Biochemist: The target is ubiquinone biosynthesis O-methyltransferase from Xanthomonas campestris pv. campestris.

Target sequence: MNPNPQSTSSNFHQTELDKFAALANRWWDADGPQKPLHALNPVRLDYVAARVALPGARVLDVGCGGGLLSEAMARLGAQVTAIDLAPELVKVARLHSLESSVQVDYRVQSVEDLAAEQPGSFDAVTCMEMLEHVPDPLAIIRACASLLKPGGTLFLSTLNRTPAAFALAVVGAEYIARLLPKGTHHYKDFIKPSELAAWLRTAELQLQDVSGMLYEPWRNRARLSSRTEVNYLACAVKP

Starting minibinder: SRKEFIKKLFLKKFKEWAEEEGLSEEEFEEAAEIFADILLNKYGERYEKLSDEEIEKLIDEFYEKWKKLNN

A model of the two together, with the target as the first chain:
């Protein structure tokens, strides 16, 4: 796949646009390959909206993917900036935002680079299902912390490193195998809440809540839970 | 018991993965217990009437799908 929107002949440009449009349609199809993300999105949105007054708030979505949470927050009145390093996902998100007439400032950019440009600029930062995929989660958390205004809130979600998460990932593999690239989920990279809490303290953020998030693949159903052993949401405040 | 049979199959089939991913022996035993419960109870209702041979085949299928996801 070619991430360059400025390449070249009309045949190549038209072919990339057709491929890109097809990827966007699949990403935003609630019954398509991203079905679990669509089921999780309302739960994530409600968690954020319960803790931040979204109308008029400046919100950063880190690791925004194809834009599901970003658009949902923008529809509730947030001024959303959304970043991802995957140019193809940002193209998917931009295309959909034009079709849906929802305004989000999408960028292909690292959170560290944005932190250098706009320190202390956001009322809230979301970083969902990202930390288990990066080599240095603390660096990401520090960048998010620097982007927050005093009193701002960082929202996170990730997979817990527990026997239950291991077992459930095995059971759910038949539904997930078509949705994720090979090698993208290693149990050893899952994050315990105690490890997350330590990183948040190092970044001088105050952990406020940890809530479990349950997804049942064979029912395509997601909800909040007091059980944090598999998947969880967390929020932390910058003093 | 049927649960113990499923646990033994899981422990045998996923041992190298569990070691590679850093589960302790105790954690791996607990994962096997949970896996068997899921298969037999709330999320595995369709497995209630399978023969031991059919269960073994299903666990092999879970392993192959897991392998593709993580390789």
């Amino acid at each position: 796949m070619n991430p360059n929107p400025q390449s070249t002949s009309s045949n190549f440009h038209q072919t990339e646009l057709d491929k890109f449009a097809a990827l966007a349609n699949r990403w935003w199809d609630a019954d398509g390959p991203q079905k679990p993300l669509h089921a999780l999105n309302p739960v994530r949105l409600d968690y954020v909206a319960a803790r931040v007054a979204l109308p008029g708030a400046r919100v950063l979505d880190v690791g925004c993917g194809g834009g599901l949470l970003s658009e949902a927050m923008a529809r509730l009145g947030a001024q959303v900036t959304a970043i991802d390093l995957a140019p193809e996902l940002v193209k998917v998100a931009r295309l959909h935002s034009l079709e849906s007439s929802v305004q989000v400032d999408y960028r292909v950019q690292s959170v560290e680079d944005l932190a250098a440009e706009q320190p202390g600029s956001f009322d809230a930062v979301t970083c969902m299902e990202m930390l288990e995929h990066v080599p240095d989660p603390l660096a990401i958390i520090r960048a998010c912390a620097s982007l927050l205004k005093p009193g701002g809130t960082l929202f996170l979600s990730t997979l817990n490193r527990t026997p239950a998460a291991f077992a459930l990932a095995v059971v759910g593999a038949e539904y997930i195998a078509r949705l994720l690239p090979k090698g993208t989920h290693h149990y050893k990279d899952f994050i315990k809440p105690s490890e997350l809490a330590a990183w948040l303290r190092t970044a001088e953020l105050q952990l406020q809540d940890v809530s479990g998030m349950l997804y049942e693949p064979w029912r395509n159903r997601a909800r909040l839970s007091s059980r944090t052993e598999v998947n969880y949401l967390a929020c932390a405040v910058k003093p | 018991s049927r649960k113990e049979f499923i646990k033994k199959l899981f422990l045998k089939k996923f041992k190298e993965w569990a070691e590679e991913e850093g589960l302790s022996e105790e954690e791996f035993e607990e994962a096997a217990e949970i896996f068997a419960d899921i298969l037999l109870n709330k999320y595995g209702e369709r497995y209630e009437k399978l023969s031991d041979e059919e269960i073994e085949k299903l666990i092999d299928e879970f392993y192959e799908k897991w392998k593709k996801l993580n390789n």

All structures and effects on binding here are computed predictions, not measurements.

In the binder, A31 rests against target P163, K65 forms a salt bridge with target E174, and K67 has no stable contact. Is the binder improved by A31S/K65D/K67F?

Structural biologist: It appears not; predicted binding worsens greatly, so the starting design remains the current lead. The binder sits differently, with S31 hydrogen-bonding to the target's P163 backbone, D65 grazing target W218, and F67 lying against target G172, A173, A177 and L179. Losing the salt bridge while adding an aromatic group may favor this rearrangement, but no single mutation can be blamed.

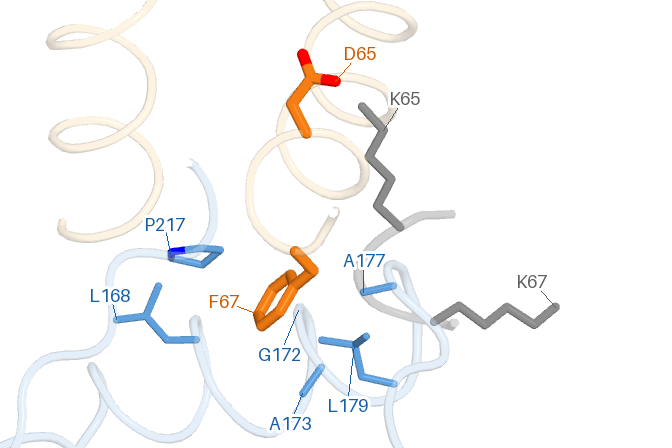
K67F and K65D near target L168, G172, A173, A177 and L179, with the old binder overlaid on the new pose, old side chains gray, new ones orange and target residues blue. The close-ups each come from a single predicted structure, whose polar contacts are dashed; a bond that most other predictions lack is treated as absent in the text.

Biochemist: Binder Y43, in helix 2, has no regular partner on the target. Would a Y43N variant lose grip?

Structural biologist: No, its predicted grip stays about the same, and the mutation is not kept. N43 also makes no lasting contact, which suggests that the ring contributes little here.

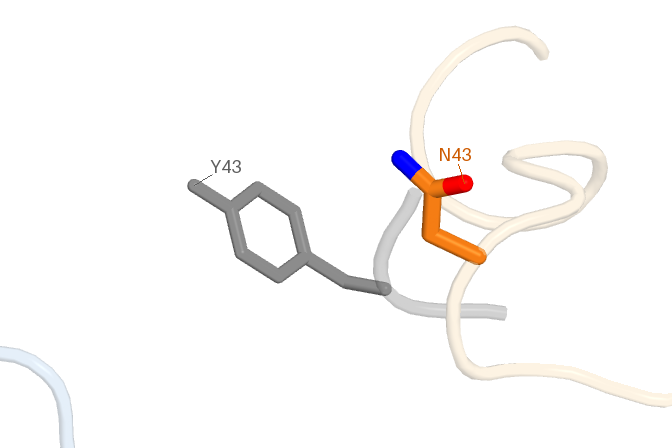
Y43N, with the old binder overlaid on the new pose and no target residue close enough to draw.

Biochemist: Binder E30 touches target P163, and binder F62 covers target V170 and V171. Will the target be bound less tightly after E30L/Y43M/F62N?

Structural biologist: Yes, less tightly in the model, so the lead stands. L30 still meets target P163, M43 reaches target W218, and N62 hydrogen-bonds to target R178 and the Y175 backbone. The pose shifts, and binder F10, F14 and F35 all leave target V170. A polar asparagine may suit that greasy patch poorly, though its effect is not isolated.

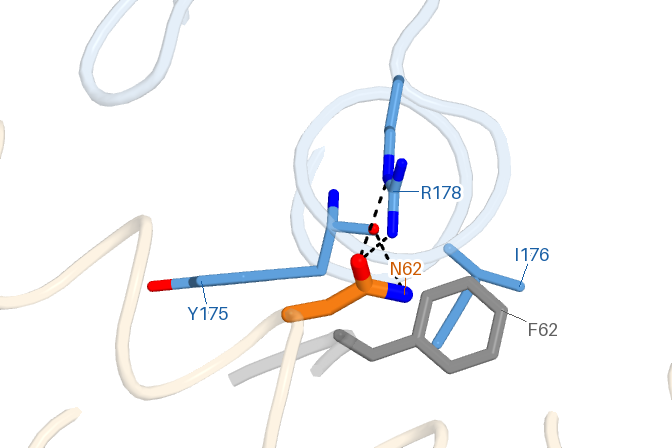
F62N near target Y175, I176 and R178, with the old binder overlaid on the new pose.

Biochemist: Binder L69, in helix 3, touches target I176 and shares a backbone hydrogen bond with target G183. Is the L69Y variant stronger or weaker than the current lead?

Structural biologist: Neither; it is predicted to bind about equally and is set aside. Y69 lies against target A177 and L180. Elsewhere, binder F28 gains contact with target F166 while binder W66 loses it, among other exchanges that may cancel out.

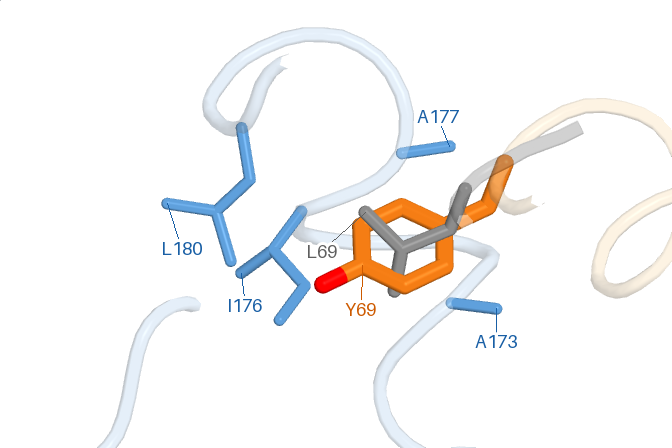
L69Y beside target A173, I176, A177 and L180.

Biochemist: Binder loop residue L23 nestles against target F166 and Y187, while F62 meets the target valines and K65 pairs with target E174. Is L23V/F62M/K65D expected to keep, gain or lose binding?

Structural biologist: It is expected to lose binding, so it is dropped. V23 retains only target Y187, M62 retains only target V171, and D65 puts a negative charge beside target E174. Both repulsion and thinner hydrophobic packing could contribute.

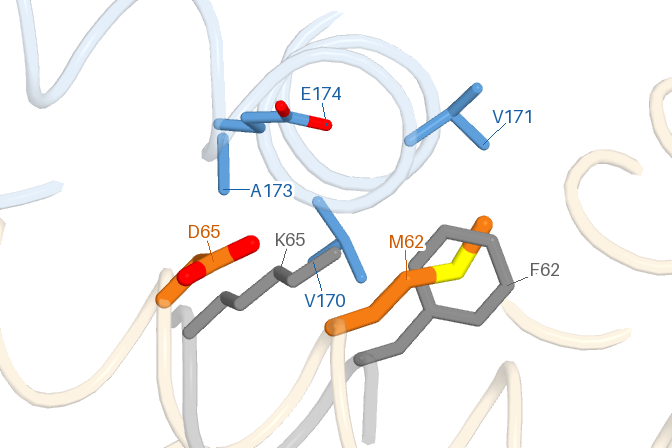
K65D and F62M beside target V170, V171, A173 and E174.

Biochemist: Binder S24 and K42 make no stable contacts, while W66 touches target F166, A169 and V170. S24T/K42G/W66Y: good or bad idea for binding?

Structural biologist: Good idea; predicted affinity rises, and this becomes the current lead. Y66 keeps target A169 and V170, while T24 and G42 have no regular partners. The smaller ring may fit more comfortably, but the contacts neither explain the gain nor show which mutation supplies it.

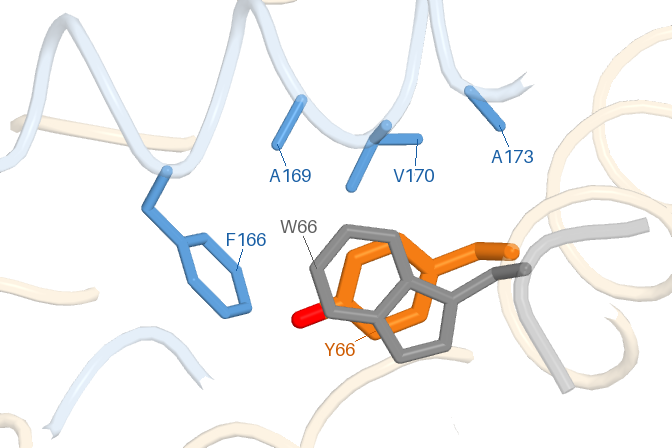
W66Y beside target F166, A169, V170 and A173.

Biochemist: Binder W17, in helix 1, does not consistently touch the target. Does W17I improve the binder?

Structural biologist: It appears so; modelled binding strengthens, and W17I joins the lead. I17 packs against target F166, as binder F28 now does too. The more compact hydrophobic side chain plausibly lets both settle around that ring.

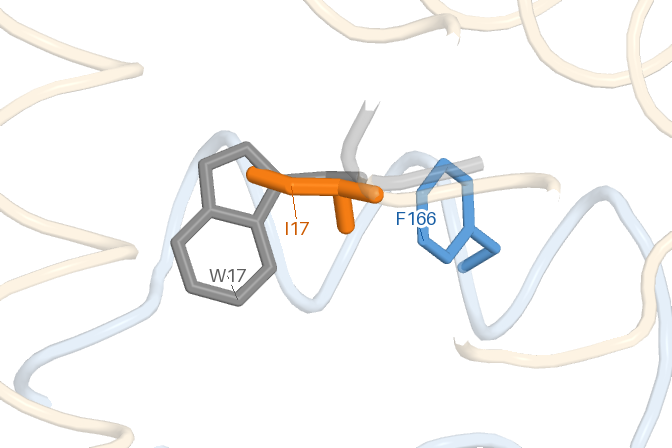
W17I beside target F166.

Biochemist: Binder F14 contacts target V170. Binder E21 hydrogen-bonds to target H186 and the backbone of Y187 and K188, and binder N70 to the target's H185 backbone. Would F14E/E21M/N70Y loosen the grip?

Structural biologist: Yes, the predicted grip loosens drastically, and the variant is discarded. The binder cannot be placed reliably, so its new contacts are unknown. Putting a charge against valine and removing glutamate's hydrogen-bond acceptors are both plausible causes.

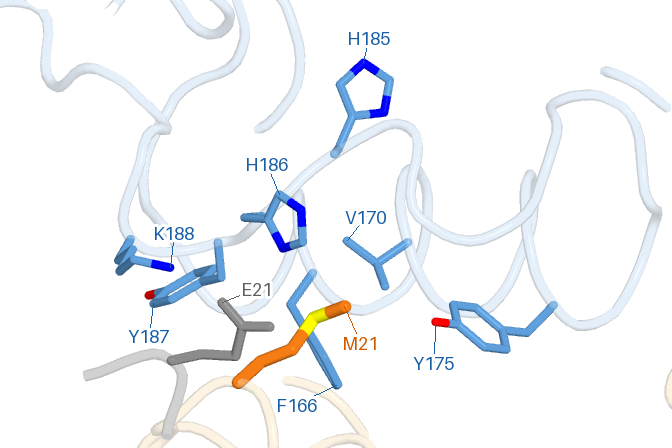
E21M with target F166, V170, Y175, H185, H186, Y187 and K188.

Biochemist: In the current lead, Y43 touches target W218, F62 meets target V170 and V171, and L69 meets target A173, E174 and A177. Will the target be held less tightly after Y43M/F62M/L69H?

Structural biologist: No, about as tightly by prediction, and the lead is unchanged. M43 and M62 both touch target V171. H69 keeps the leucine's partners and adds hydrogen bonds to target E174 and H185. Those bonds may merely replace bonds to water, or offset losses from the other mutations.

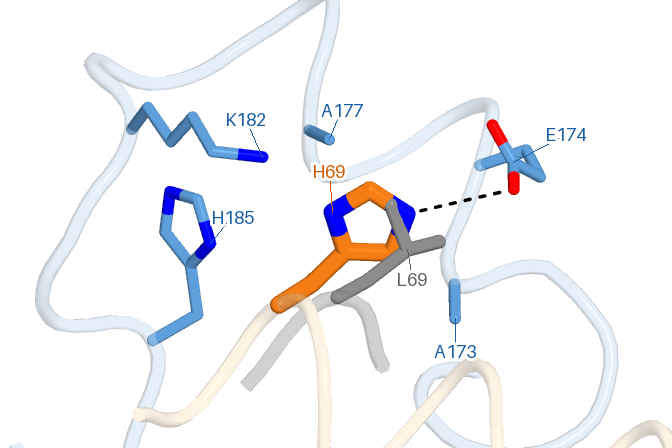
L69H beside target A173, E174, A177, K182 and H185.

Biochemist: Binder E48 sits in a loop with no lasting target contact. Which better describes E48S, a stronger binder or a weaker one?

Structural biologist: A slightly stronger one in the prediction, so it is carried forward. S48 has no regular partner either, and the contacts do not explain this small gain.

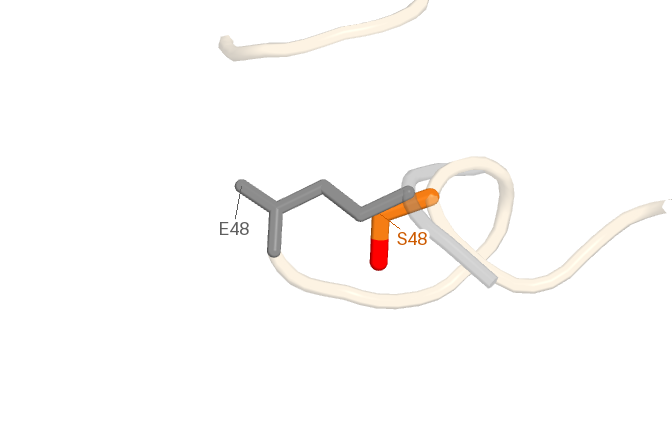
E48S, with no target residue close enough to draw.

Biochemist: Binder L23 still lies against target F166 and Y187. Should L23V alone keep, gain or lose binding?

Structural biologist: It is predicted to lose binding, so leucine stays. V23 touches both partners, but binder I38 loses target L168 and binder F62 loses target V170. The shorter side chain may reach its partners at the expense of packing elsewhere.

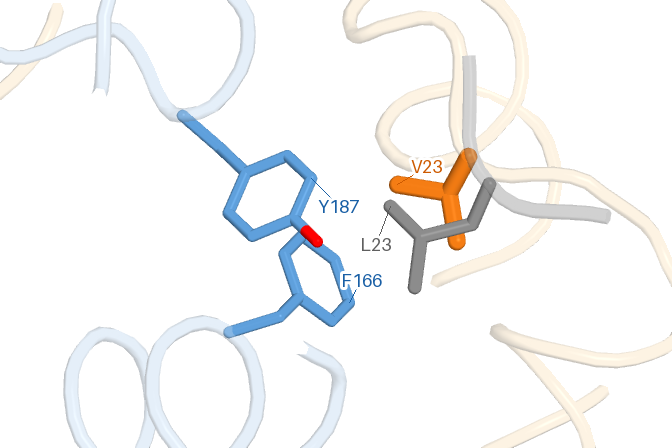
L23V beside target F166 and Y187.

Biochemist: Binder E27 touches target P163, I34 covers target P163, A164 and A167, and N70 hydrogen-bonds to target H185 and H186. Is E27Y/I34F/N70Q a good or bad idea?

Structural biologist: A bad one; computed binding drops steeply, and the lead stands. No trustworthy arrangement of the complex emerges. Phenylalanine may be too bulky where isoleucine fits against the target helix, but either of the other mutations could matter too.

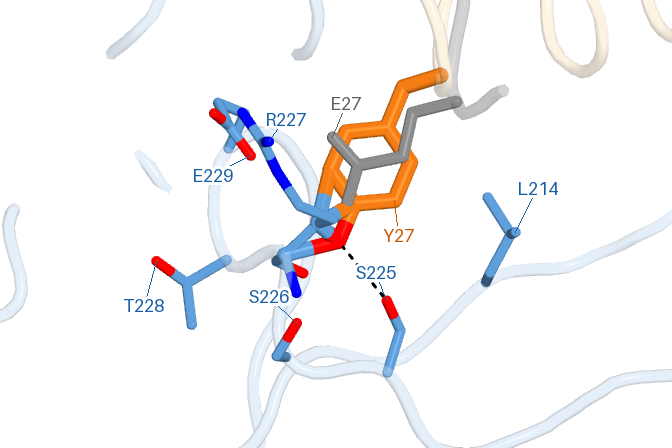
E27Y near target L214 and S225 through E229, with the old binder overlaid on the new pose.

Biochemist: Binder E21 hydrogen-bonds to target H186 and the Y187 and K188 backbone. Is E21N an improvement?

Structural biologist: It appears not; predicted binding worsens, and glutamate is retained. N21 keeps the backbone bonds and the packing against target Y187, but loses target H186. Asparagine is shorter and neutral, so reach, charge or both probably matter.

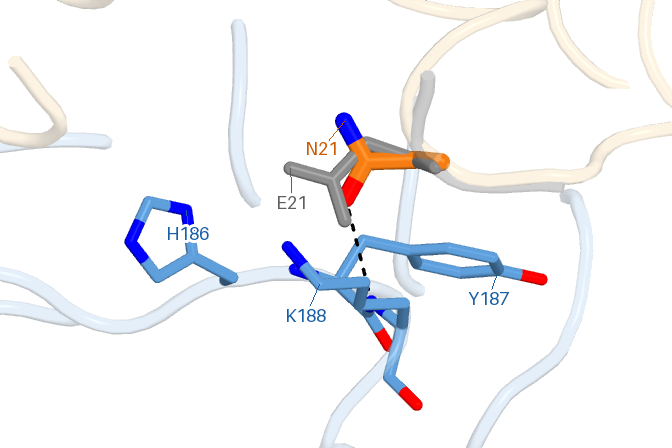
E21N beside target H186, Y187 and K188.

Biochemist: Binder F62, in helix 3, spans target V170 and V171. Would F62M by itself lose grip?

Structural biologist: No, the modelled grip is much the same, and the lead keeps F62. M62 holds only target V171, and binder I38 loses target L168, yet a flexible hydrophobic side chain seems sufficient. That points toward the other mutations as the trouble in L23V/F62M/K65D, although that variant comes from an earlier lead.

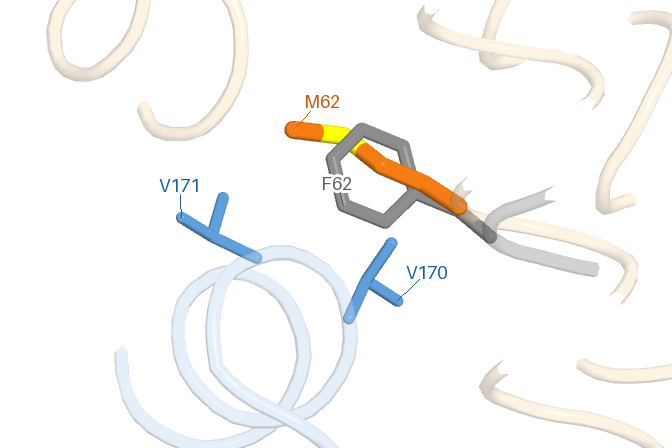
F62M beside target V170 and V171.

Biochemist: Binder F28, in helix 2, leans on target F166. Will binding be less tight after F28L?

Structural biologist: Yes, it is expected to be less tight, so phenylalanine stays. L28 only brushes target F166. Leucine probably lacks the reach and broad face that let one aromatic ring pack against another.

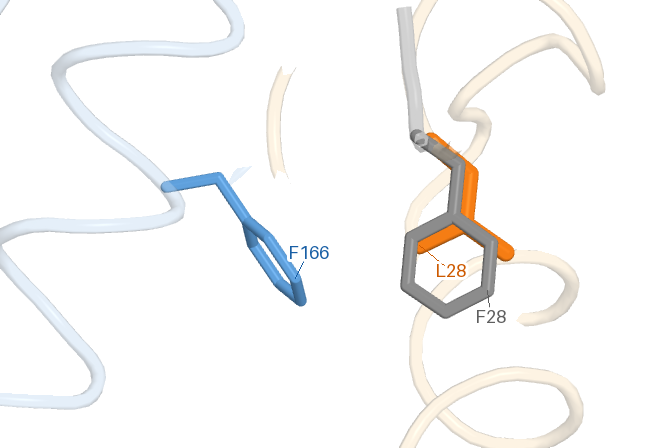
F28L beside target F166.

Biochemist: In the current lead, Y43 touches target V171. Does Y43V make a stronger binder or a weaker one?

Structural biologist: Neither; predicted binding is roughly equivalent, and it is not adopted. Binder V43 and R46 touch target W218. With its changing partners and tolerance of asparagine, position 43 looks peripheral.

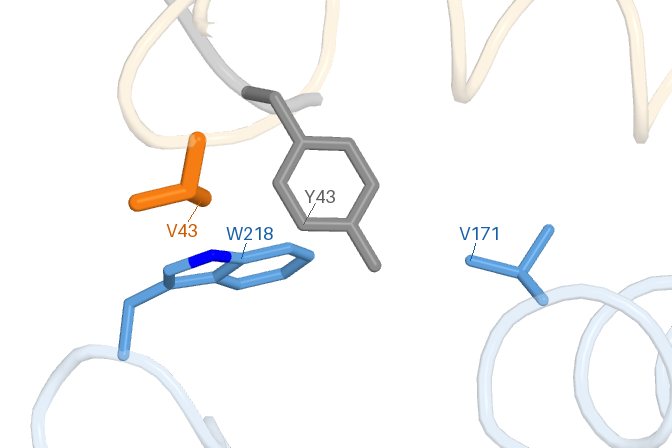
Y43V beside target V171 and W218.

Biochemist: Binder L9, in helix 1, has no consistent target contact. Is L9T expected to keep, gain or lose binding?

Structural biologist: It is expected to keep it, without displacing the lead. T9 also stays out of the interface. Binder I38 and G42 pick up target W218 and binder L69 changes partners, apparently to little net effect.

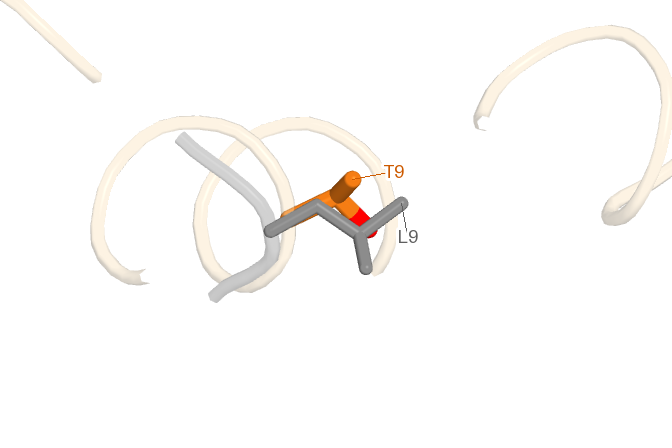
L9T, with no target residue close enough to draw.

Biochemist: Back to binder L23, against target F166 and Y187. L23I: good or bad idea?

Structural biologist: Neither, really. Predicted binding holds steady, and the lead keeps leucine. I23 contacts both target rings. Isoleucine branches like valine but matches leucine in size, which suggests that valine's problem is too little bulk.

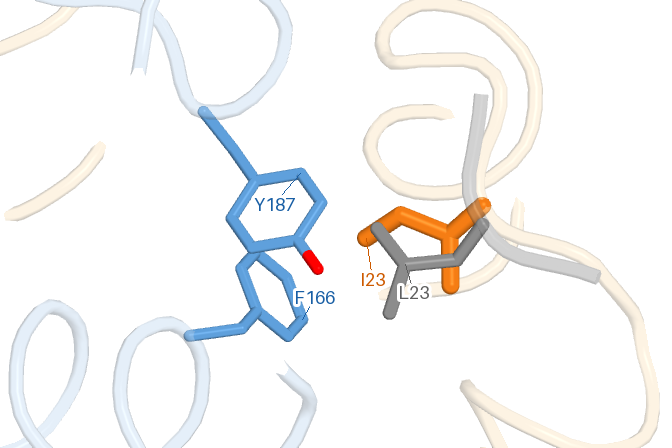
L23I beside target F166 and Y187.

Biochemist: The binder's C-terminal N71 just grazes target T184. Is the binder improved by N71T?

Structural biologist: It appears not; predicted binding hardly changes, and the mutation is left out. T71 has no lasting contact, while binder Y43 gains a hydrogen bond to the target's V171 backbone. The terminal side chain probably contributes little.

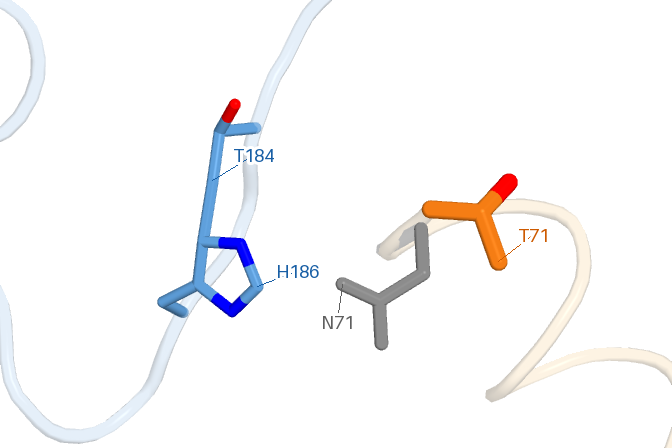
N71T near target T184 and H186.

Biochemist: Which design is best overall?

Structural biologist: The one carrying W17I/S24T/K42G/E48S/W66Y. It is predicted to bind far better than the starting design, and its interface is modelled with confidence.

Final sequence: SRKEFIKKLFLKKFKEIAEEEGLTEEEFEEAAEIFADILLNGYGERYSKLSDEEIEKLIDEFYEKYKKLNN

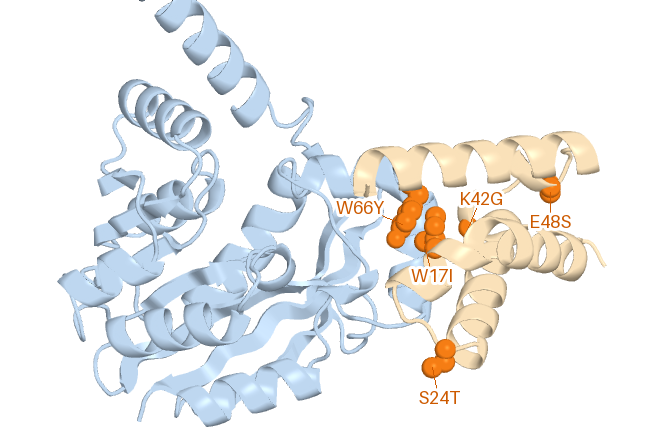
The whole final complex, with the target pale blue, the binder pale orange and side chains that differ from the start as orange spheres.

Biochemist: What does this target want from a binder?

Structural biologist: The predictions favor closely fitted hydrophobic coverage of the target's helical stretch from P163 to V171. Around target F166, they prefer isoleucine over tryptophan at binder position 17, phenylalanine over leucine at 28, and leucine or isoleucine at 23, which also reaches target Y187. Binder F10, F14, A31, I34, F35 and I38 extend this nonpolar face, though none is mutated alone. Binder position 62 accepts phenylalanine or methionine against target V171. Tyrosine at 66 fits against target A169 and V170, although its benefit cannot be separated from the accompanying mutations.

At the polar edge, the predictions favor glutamate at binder position 21, reaching target H186 as well as the Y187 and K188 backbone. The best design also retains binder K65 opposite target E174, and binder N70 hydrogen-bonded to target H185 and H186, but the evidence for those comes only from combined mutations. Binder positions 9, 43, 69 and 71 tolerate the single mutations tried.

The clearest things to avoid are shorter side chains at binder positions 21, 23 and 28. More tentatively, the predictions argue against polar or charged residues facing target V170 and V171, an acidic residue beside target E174, and extra bulk at binder position 34.